The target is a RidA family protein from Burkholderiaceae.

Its sequence: MNAFPIVRTAGNARMSKMVRAGNLLFLAGQTSSGAPDAGTIEEQATVALARIDALLQQAGSSKQRLLSVTIYLKDIALFDRMNAVWQNWVDPEHLPARCTVQATLGLPELLVEFSVTAAV

The starting antibody Fv, with each chain numbered sequentially: VH: QVQLVQSGAEVKKPGASVKVSCKASGYTFTNHYMHWVRQAPGQGLEWMGLIFAGSGNTKYHQNFKDRVTMTRDTSISTAYMELSRLRSDDTAVYYCARESERLPGLNFFEYWGQGTTVTVSS VL: DIVMSQSPSSLSASVGDRVTITCKSSQSDSRSIFLPFYLAWYQQKPGKSPKLLIYWAHKRQSGVPDRFSGSGSGTDFTLTISSLQPEDFATYYCQQSANGVTFGQGTKLEIK

Predicted starting complex, target first:
């Protein structure tokens, strides 16, 4: 075989939920979209991080195998509050490379989005 | 919509094993955890463990770790819980439970099977 | 394991009463400030499976009447039924999922 196998898990008409290329895993951006009551940054980050856990485990991975995480915040003033949720969730023995930036998100009610790559 | 239908009641002798099934429908089985929770007569709820249906990965409560095996068959969307070396105090109703559709990974159980009564008597 | 201690173990009340049930977590470290995000309440009627009422300590599950409310922070949590109805006689359980999954021992609510 001349290239890595690529396995795509269906998401919707526009994108895959996740893509595996060999030992690398790429997740679609994770938010709290569709959670009926996630209003605060703490609620939204908790939902999004739980969704990341679910996708990683579906692929045979875990949060201990995170490689890179980009965090998009609607308002950078939310950084410390988001970071408290992150630090409660992440495994301190297996920290990924991470950056956090302010950005306009795809829906007006969203406060945070995570872009994740991991090893399988 | 989402349904969890469990296998029927079982009567077992001490030392035997029991395997309870939980057939899932109305959702993508491989995208969710399945949990097992039991309830002894007149007692509260006791979490036993979980399996992620997609990967088959499990986590068991320490009290059951050496006696429980959780498996699944993705081709028929069915989860299984097997408890070995049964004792009389394993007499209970055993439930499968699935997390909330919108809050995966937080272990809030929105959906429950009807329960399977397992009676262990000599 | 994290122990969830409910109080009272049982109570008798009349239709129309305001009822309060408490739940206390044994989790004592600084992470207890996040415990509300992992705290739920369930109702169970005899012979039936448990029903999720409250999640995130405060949020009502879809289809749950607004007489049910949850409150609390840190390690101390409360379920309140503001005006008890005949269908509310049941056993109630709190649950934490921040460190493993554990349930309170239950509170049986009986008609007076």
């Amino acid at each position: 075989m001349n290239a890595f196998p690529i396995v795509r898990t269906a998401g919707n008409a526009r994108m895959s939920k996740m893509v595996r290329a060999g030992n690398l895993l790429f997740l679609a951006g994770q938010t709290s979209s569709g959670a009926p009551d996630a209003g605060t940054i703490e609620e939204q980050a908790t939902v999004a991080l739980a969704r990341i856990d679910a996708l990683l485990q579906q692929a045979g991975s875990s949060k201990q195998r995170l490689l890179s995480v980009t965090i998009y915040l609607k308002d950078i003033a939310l950084f410390d509050r988001m970071n408290a949720v992150w630090q409660n969730w992440v495994d301190p023995e297996h920290l990924p490379a991470r950056c956090t930036v302010q950005a306009t998100l795809g829906l007006p009610e969203l406060l945070v989005e995570f872009s994740v790559t991991a090893a399988v | 919509q989402v349904q969890l239908v469990q296998s029927g009641a079982e009567v077992k002798k001490p030392g035997a094993s029991v395997k309870v099934s939980c057939k899932a429908s109305g959702y993508t089985f491989t995208n969710h955890y399945m949990h097992w929770v039991r309830q002894a007569p007149g007692q509260g709820l006791e979490w036993m463990g979980l399996i992620f249906a997609g990967s088959g990965n499990t986590k068991y409560h320490q009290n059951f770790k050496d006696r429980v095996t959780m498996t699944r068959d993705t081709s028929i969307s069915t989860a299984y819980m097997e408890l070995s070396r049964l004792r009389s105090d394993d007499t209970a109703v055993y439930y499968c439970a699935r997390e909330s559709e919108r809050l995966p990974g937080l272990n809030f159980f929105e959906y429950w099977g009807q329960g399977t009564t397992v009676t262990v008597s000599s | 394991d994290i122990v969830m201690s409910q109080s009272p173990s049982s109570l008798s009340a009349s239709v129309g009463d305001r009822v309060t049930i408490t739940c206390k977590s044994s989790q004592s470290d600084s992470r207890s400030i996040f415990l509300p995000f992992y705290l739920a309440w369930y109702q169970q009627k005899p012979g039936k499976s448990p029903k999720l009422l409250i999640y995130w300590a405060h949020k009502r599950q879809s289809g749950v009447p607004d007489r049910f409310s949850g409150s609390g922070s840190g390690t101390d949590f409360t379920l309140t039924i503001s005006s008890l109805q005949p269908e509310d006689f049941a056993t109630y359980y709190c649950q934490q999922s921040a460190n493993g999954v554990t349930f309170g021992q239950g509170t049986k609510l009986e008609i007076k």

All structures and binding effects here are computed rather than measured, so they may be mistaken.

What happens with aspartate in place of heavy Asn31 and leucine in place of light Phe34? The mutant ranks worse than the start. It adds a negative charge to CDR-H1 and takes an aromatic ring from CDR-L1. Neither design is placed reliably on the target, and either swap could be responsible.

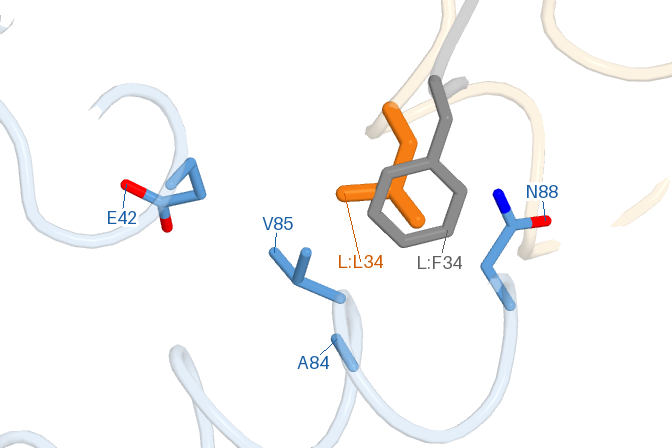
Leucine in place of light Phe34 near target Glu42, Ala84, Val85 and Asn88, with the old side chain gray, the new one orange and the target's residues blue. Throughout, dashed lines are the polar contacts of just the one model drawn; some don't hold up in repeat predictions, and the text doesn't count them.

How does valine in place of heavy Gly105 fare? It is expected to hurt. A branched side chain may restrict a bend that glycine allows in CDR-H3, though the binding geometry is too uncertain to confirm this.

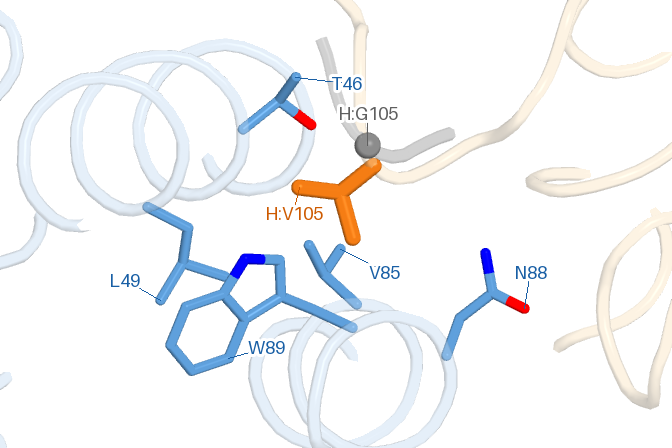
Valine in place of heavy Gly105, with the old binder laid onto the new pose, near target Thr46, Leu49, Val85, Asn88 and Trp89.

What about leucine in place of heavy Phe52? The modelled interaction gets weaker. This CDR-H2 position stays hydrophobic, so the ring's size or flat shape may matter, but there are no dependable contacts to compare.

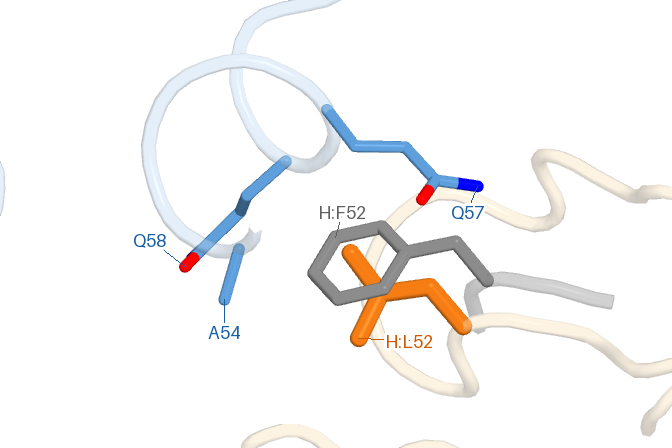
Leucine in place of heavy Phe52, beside target Ala54, Gln57 and Gln58.

What does valine in place of light Phe34 do on its own? It is computed to be unfavorable. The antibody's placement remains unsettled, but this single swap suggests that a small aliphatic group is a poor substitute for the CDR-L1 ring.

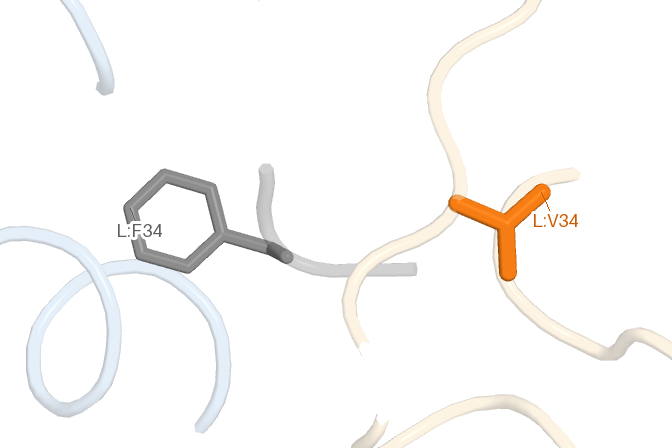
Valine in place of light Phe34, with the old binder laid onto the new pose and no target residue close enough to draw.

Does arginine in place of light Lys59 make a difference? The mutant ranks about the same, and the start remains the running best. Both side chains are long and positive, which may be why CDR-L2 tolerates the exchange.

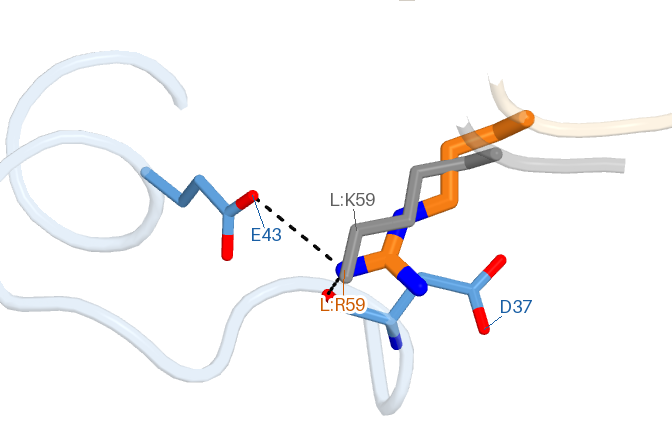
Arginine in place of light Lys59, near target Asp37 and Glu43.

And arginine in place of light Phe37? This one ranks worse. A hydrophobic ring in CDR-L1 becomes a flexible, charged chain that is costlier to bury. Without a trustworthy model of the complex, that is only a possible reason.

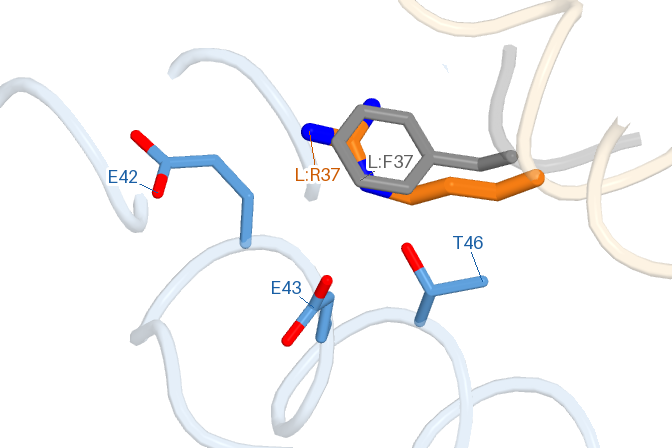
Arginine in place of light Phe37, near target Glu42, Glu43 and Thr46.

What comes of arginine in place of heavy Pro104? The modelled interaction gets far stronger, and this mutant becomes the running best. The antibody now has a well-defined position on the target, yet the new CDR-H3 arginine only grazes target Ala50, Arg51 and Gln58.

Such light contact does not explain so large a gain. Proline restricts the backbone and lacks an amide hydrogen, so removing it may let the loop take a shape that suits the target's helix.

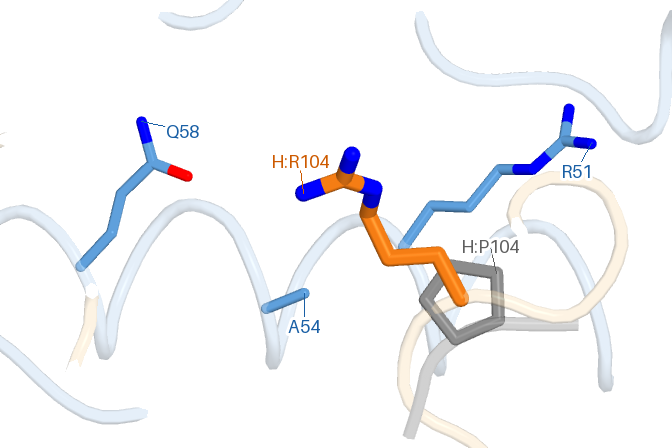
Arginine in place of heavy Pro104, beside target Arg51, Ala54 and Gln58.

How do asparagine in place of heavy Ser55 and isoleucine in place of light Val101 work together? They are expected to help, and both join the running best. In CDR-H2, the asparagine hydrogen bonds to the backbone of target Gln58, just as the serine does. In CDR-L3, neither valine nor the slightly larger isoleucine keeps a steady contact with the target. The contacts leave the gain unexplained, and neither swap can take the credit alone.

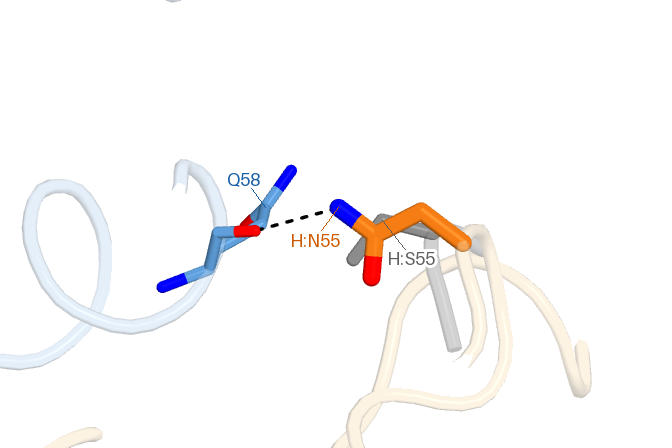
Asparagine in place of heavy Ser55, next to target Gln58.

What follows from phenylalanine in place of heavy Tyr33 and proline in place of heavy Arg102? The mutant ranks far worse, and its position on the target becomes uncertain. In the running best, Tyr33 in CDR-H1 hydrogen bonds to the backbone of target Ala54 and Gln58 while resting against both and against Gln57. Heavy Arg102, in CDR-H3, uses its own backbone to hydrogen bond with target Arg51.

Phenylalanine lacks tyrosine's hydroxyl, and proline changes both the shape and the bonding capacity of a backbone. Either could plausibly unseat the antibody.

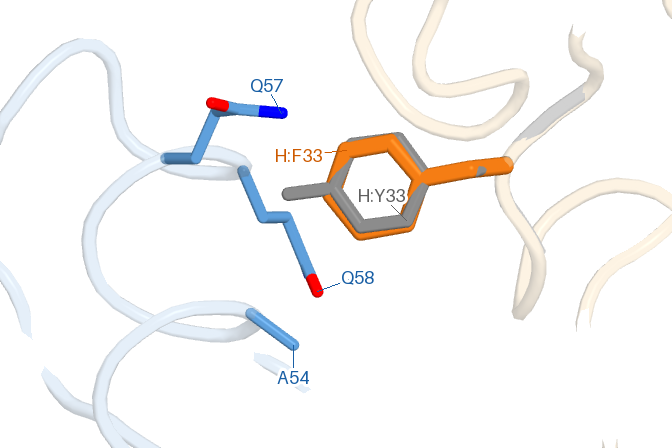
Phenylalanine in place of heavy Tyr33, with the mutant laid onto the earlier design's pose, near target Ala54, Gln57 and Gln58.

What about leucine in place of heavy Tyr33 with serine in place of light Phe34? The pair is computed to be unfavorable. Leucine touches target Gln57 but makes none of tyrosine's hydrogen bonds. Light Phe34 lies against target Ala84, Val85 and Asn88, whereas serine offers only a hydrogen bond to Asn88.

Elsewhere, light Arg31 loses contact with target Asn88, and heavy Arg102 gains a salt bridge to target Asp37. The new polar contacts apparently cannot make up for what is lost.

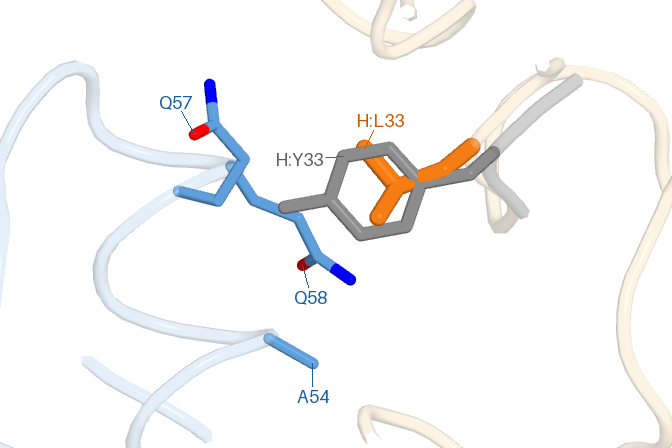
Leucine in place of heavy Tyr33, beside target Ala54, Gln57 and Gln58.

How does the light chain take tryptophan in place of Phe37 and serine in place of Lys59? The modelled interaction gets weaker. Phenylalanine sits against target Glu42, Glu43 and Thr46, while the bulkier tryptophan meets only the glutamates. Lysine hydrogen bonds to the backbone of target Asp37, and serine still bonds to that residue but brings no positive charge to this acidic patch.

Heavy Leu103 and light Tyr55 gain contact with target Pro36. A poorer ring fit, the missing charge or both may outweigh that.

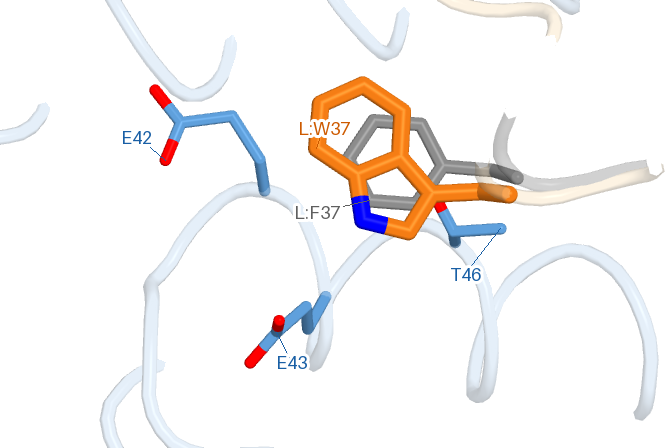
Tryptophan in place of light Phe37, near target Glu42, Glu43 and Thr46.

What do lysine in place of light Ile33 and leucine in place of light Phe37 bring? This CDR-L1 mutant ranks better and becomes the running best. Leucine keeps the contacts with target Glu42, Glu43 and Thr46, so a ring seems unnecessary there. Light position 33 has no lasting target contact before or after, though lysine may suit a water-exposed site better.

Heavy Arg102 gains a contact with target Ala35 and a salt bridge to Asp37, while light Arg31 leaves target Asn88. The benefit may be partly indirect, and it cannot be assigned to one swap.

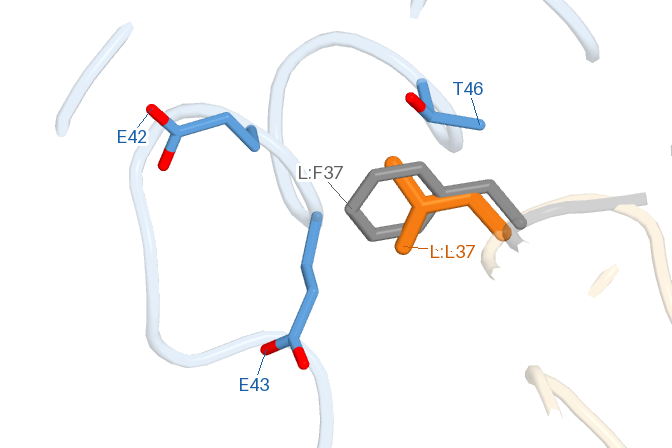
Leucine in place of light Phe37, near target Glu42, Glu43 and Thr46.

How does glutamine in place of heavy Tyr33 compare? It is expected to hurt. Glutamine can form hydrogen bonds, but here it merely brushes target Ala54, without tyrosine's bonds to the target backbone. Heavy Leu50 and Lys59 also lose touch with target Gln57, and heavy Arg104 comes near the like charge of target Lys17. This single swap suggests that polarity is not enough without the ring's reach and rigidity.

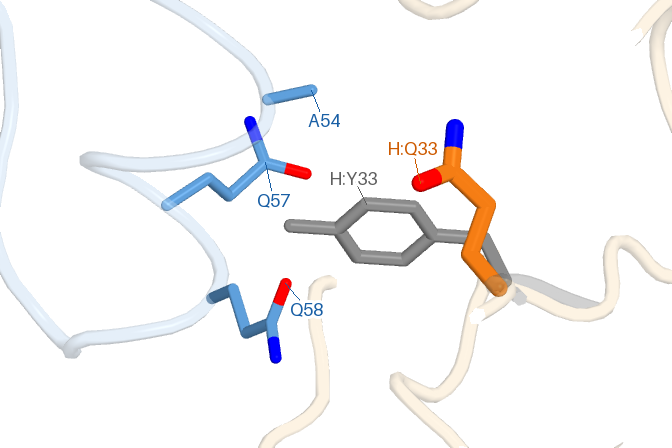
Glutamine in place of heavy Tyr33, beside target Ala54, Gln57 and Gln58.

What is the effect of leucine in place of heavy Tyr33 with valine in place of light Phe34? The modelled interaction gets far weaker. Leucine loses the backbone hydrogen bonds and only skims target Gln57. Valine keeps none of phenylalanine's contacts with target Ala84, Val85 and Asn88, and heavy Arg104 again approaches target Lys17. Loosening the hold of both chains at once may account for the size of the drop.

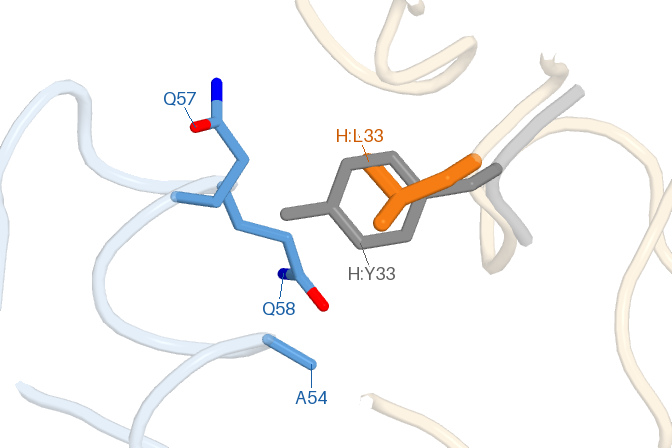
Leucine in place of heavy Tyr33, shown with target Ala54, Gln57 and Gln58.

And isoleucine in place of heavy Tyr33, paired with valine in place of light Phe34? This mutant also ranks far worse. Isoleucine makes no stable target contact, valine reaches only target Asn88, and heavy Lys59 comes away from target Gln57. These short, branched side chains seem unable to span the gaps that the rings fill.

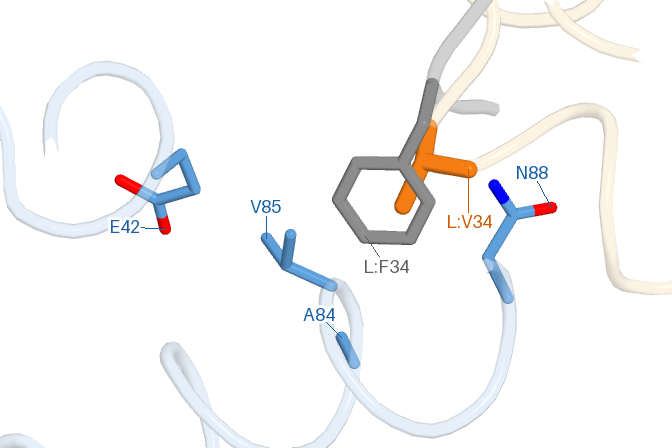
Valine in place of light Phe34, near target Glu42, Ala84, Val85 and Asn88.

What does aspartate in place of heavy Glu110 do? The ranking is essentially unchanged, so the running best keeps glutamate. Neither acid at this CDR-H3 position holds a contact with the target, and the charge is preserved. Heavy Arg104 leaves target Ala54 and nears Lys17, while light Arg31 regains target Asn88, with little apparent net effect.

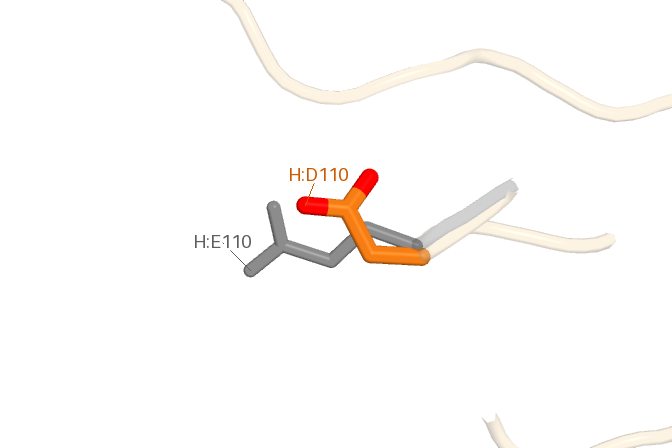
Aspartate in place of heavy Glu110, with no target residue close enough to draw.

The best design overall carries heavy Asn55 and Arg104 together with light Lys33, Leu37 and Ile101. It ranks far better than the start, and its interface is predicted with confidence.

Its sequence: VH: QVQLVQSGAEVKKPGASVKVSCKASGYTFTNHYMHWVRQAPGQGLEWMGLIFAGNGNTKYHQNFKDRVTMTRDTSISTAYMELSRLRSDDTAVYYCARESERLRGLNFFEYWGQGTTVTVSS VL: DIVMSQSPSSLSASVGDRVTITCKSSQSDSRSKFLPLYLAWYQQKPGKSPKLLIYWAHKRQSGVPDRFSGSGSGTDFTLTISSLQPEDFATYYCQQSANGITFGQGTKLEIK

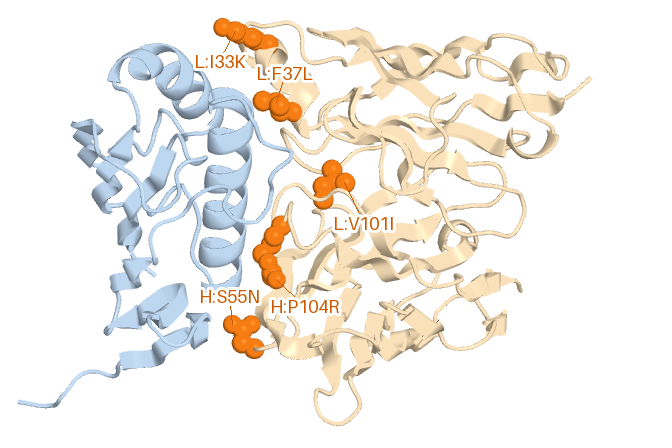
The whole final complex, with the target pale blue, the binder pale orange and the side chains that differ from the start as orange spheres.

So what does this target want from a binder? On the heavy chain, the predictions favor a grip on the target helix running through Ala50 to Gln58. Heavy position 33 calls for tyrosine, with a ring to lie against the helix and a hydroxyl to reach its backbone. Around it, heavy Leu50, Phe52 and Lys59 contact target Gln57 or Gln58, and the small polar Asn55 and Asn57 bond to the backbone of target Gln58. In CDR-H3, arginine is much preferred to proline at 104, Arg102 links target Asp37 and Arg51, and Leu106 covers target Ala50.

On the light chain, the predictions favor phenylalanine at 34 against target Ala84, Val85 and Asn88, and a medium-sized hydrophobic residue at 37, where arginine ranks worse despite the neighboring glutamates. Light Tyr38 meets target Thr46, and light Tyr55 and Trp56 cover the region around target Asp37. A positive side chain appears to suit light position 59, where lysine forms a salt bridge with target Glu43. The changes to avoid are smaller side chains at heavy 33, heavy 52 and light 34, proline at heavy 104 and possibly 102, and valine in place of heavy Gly105.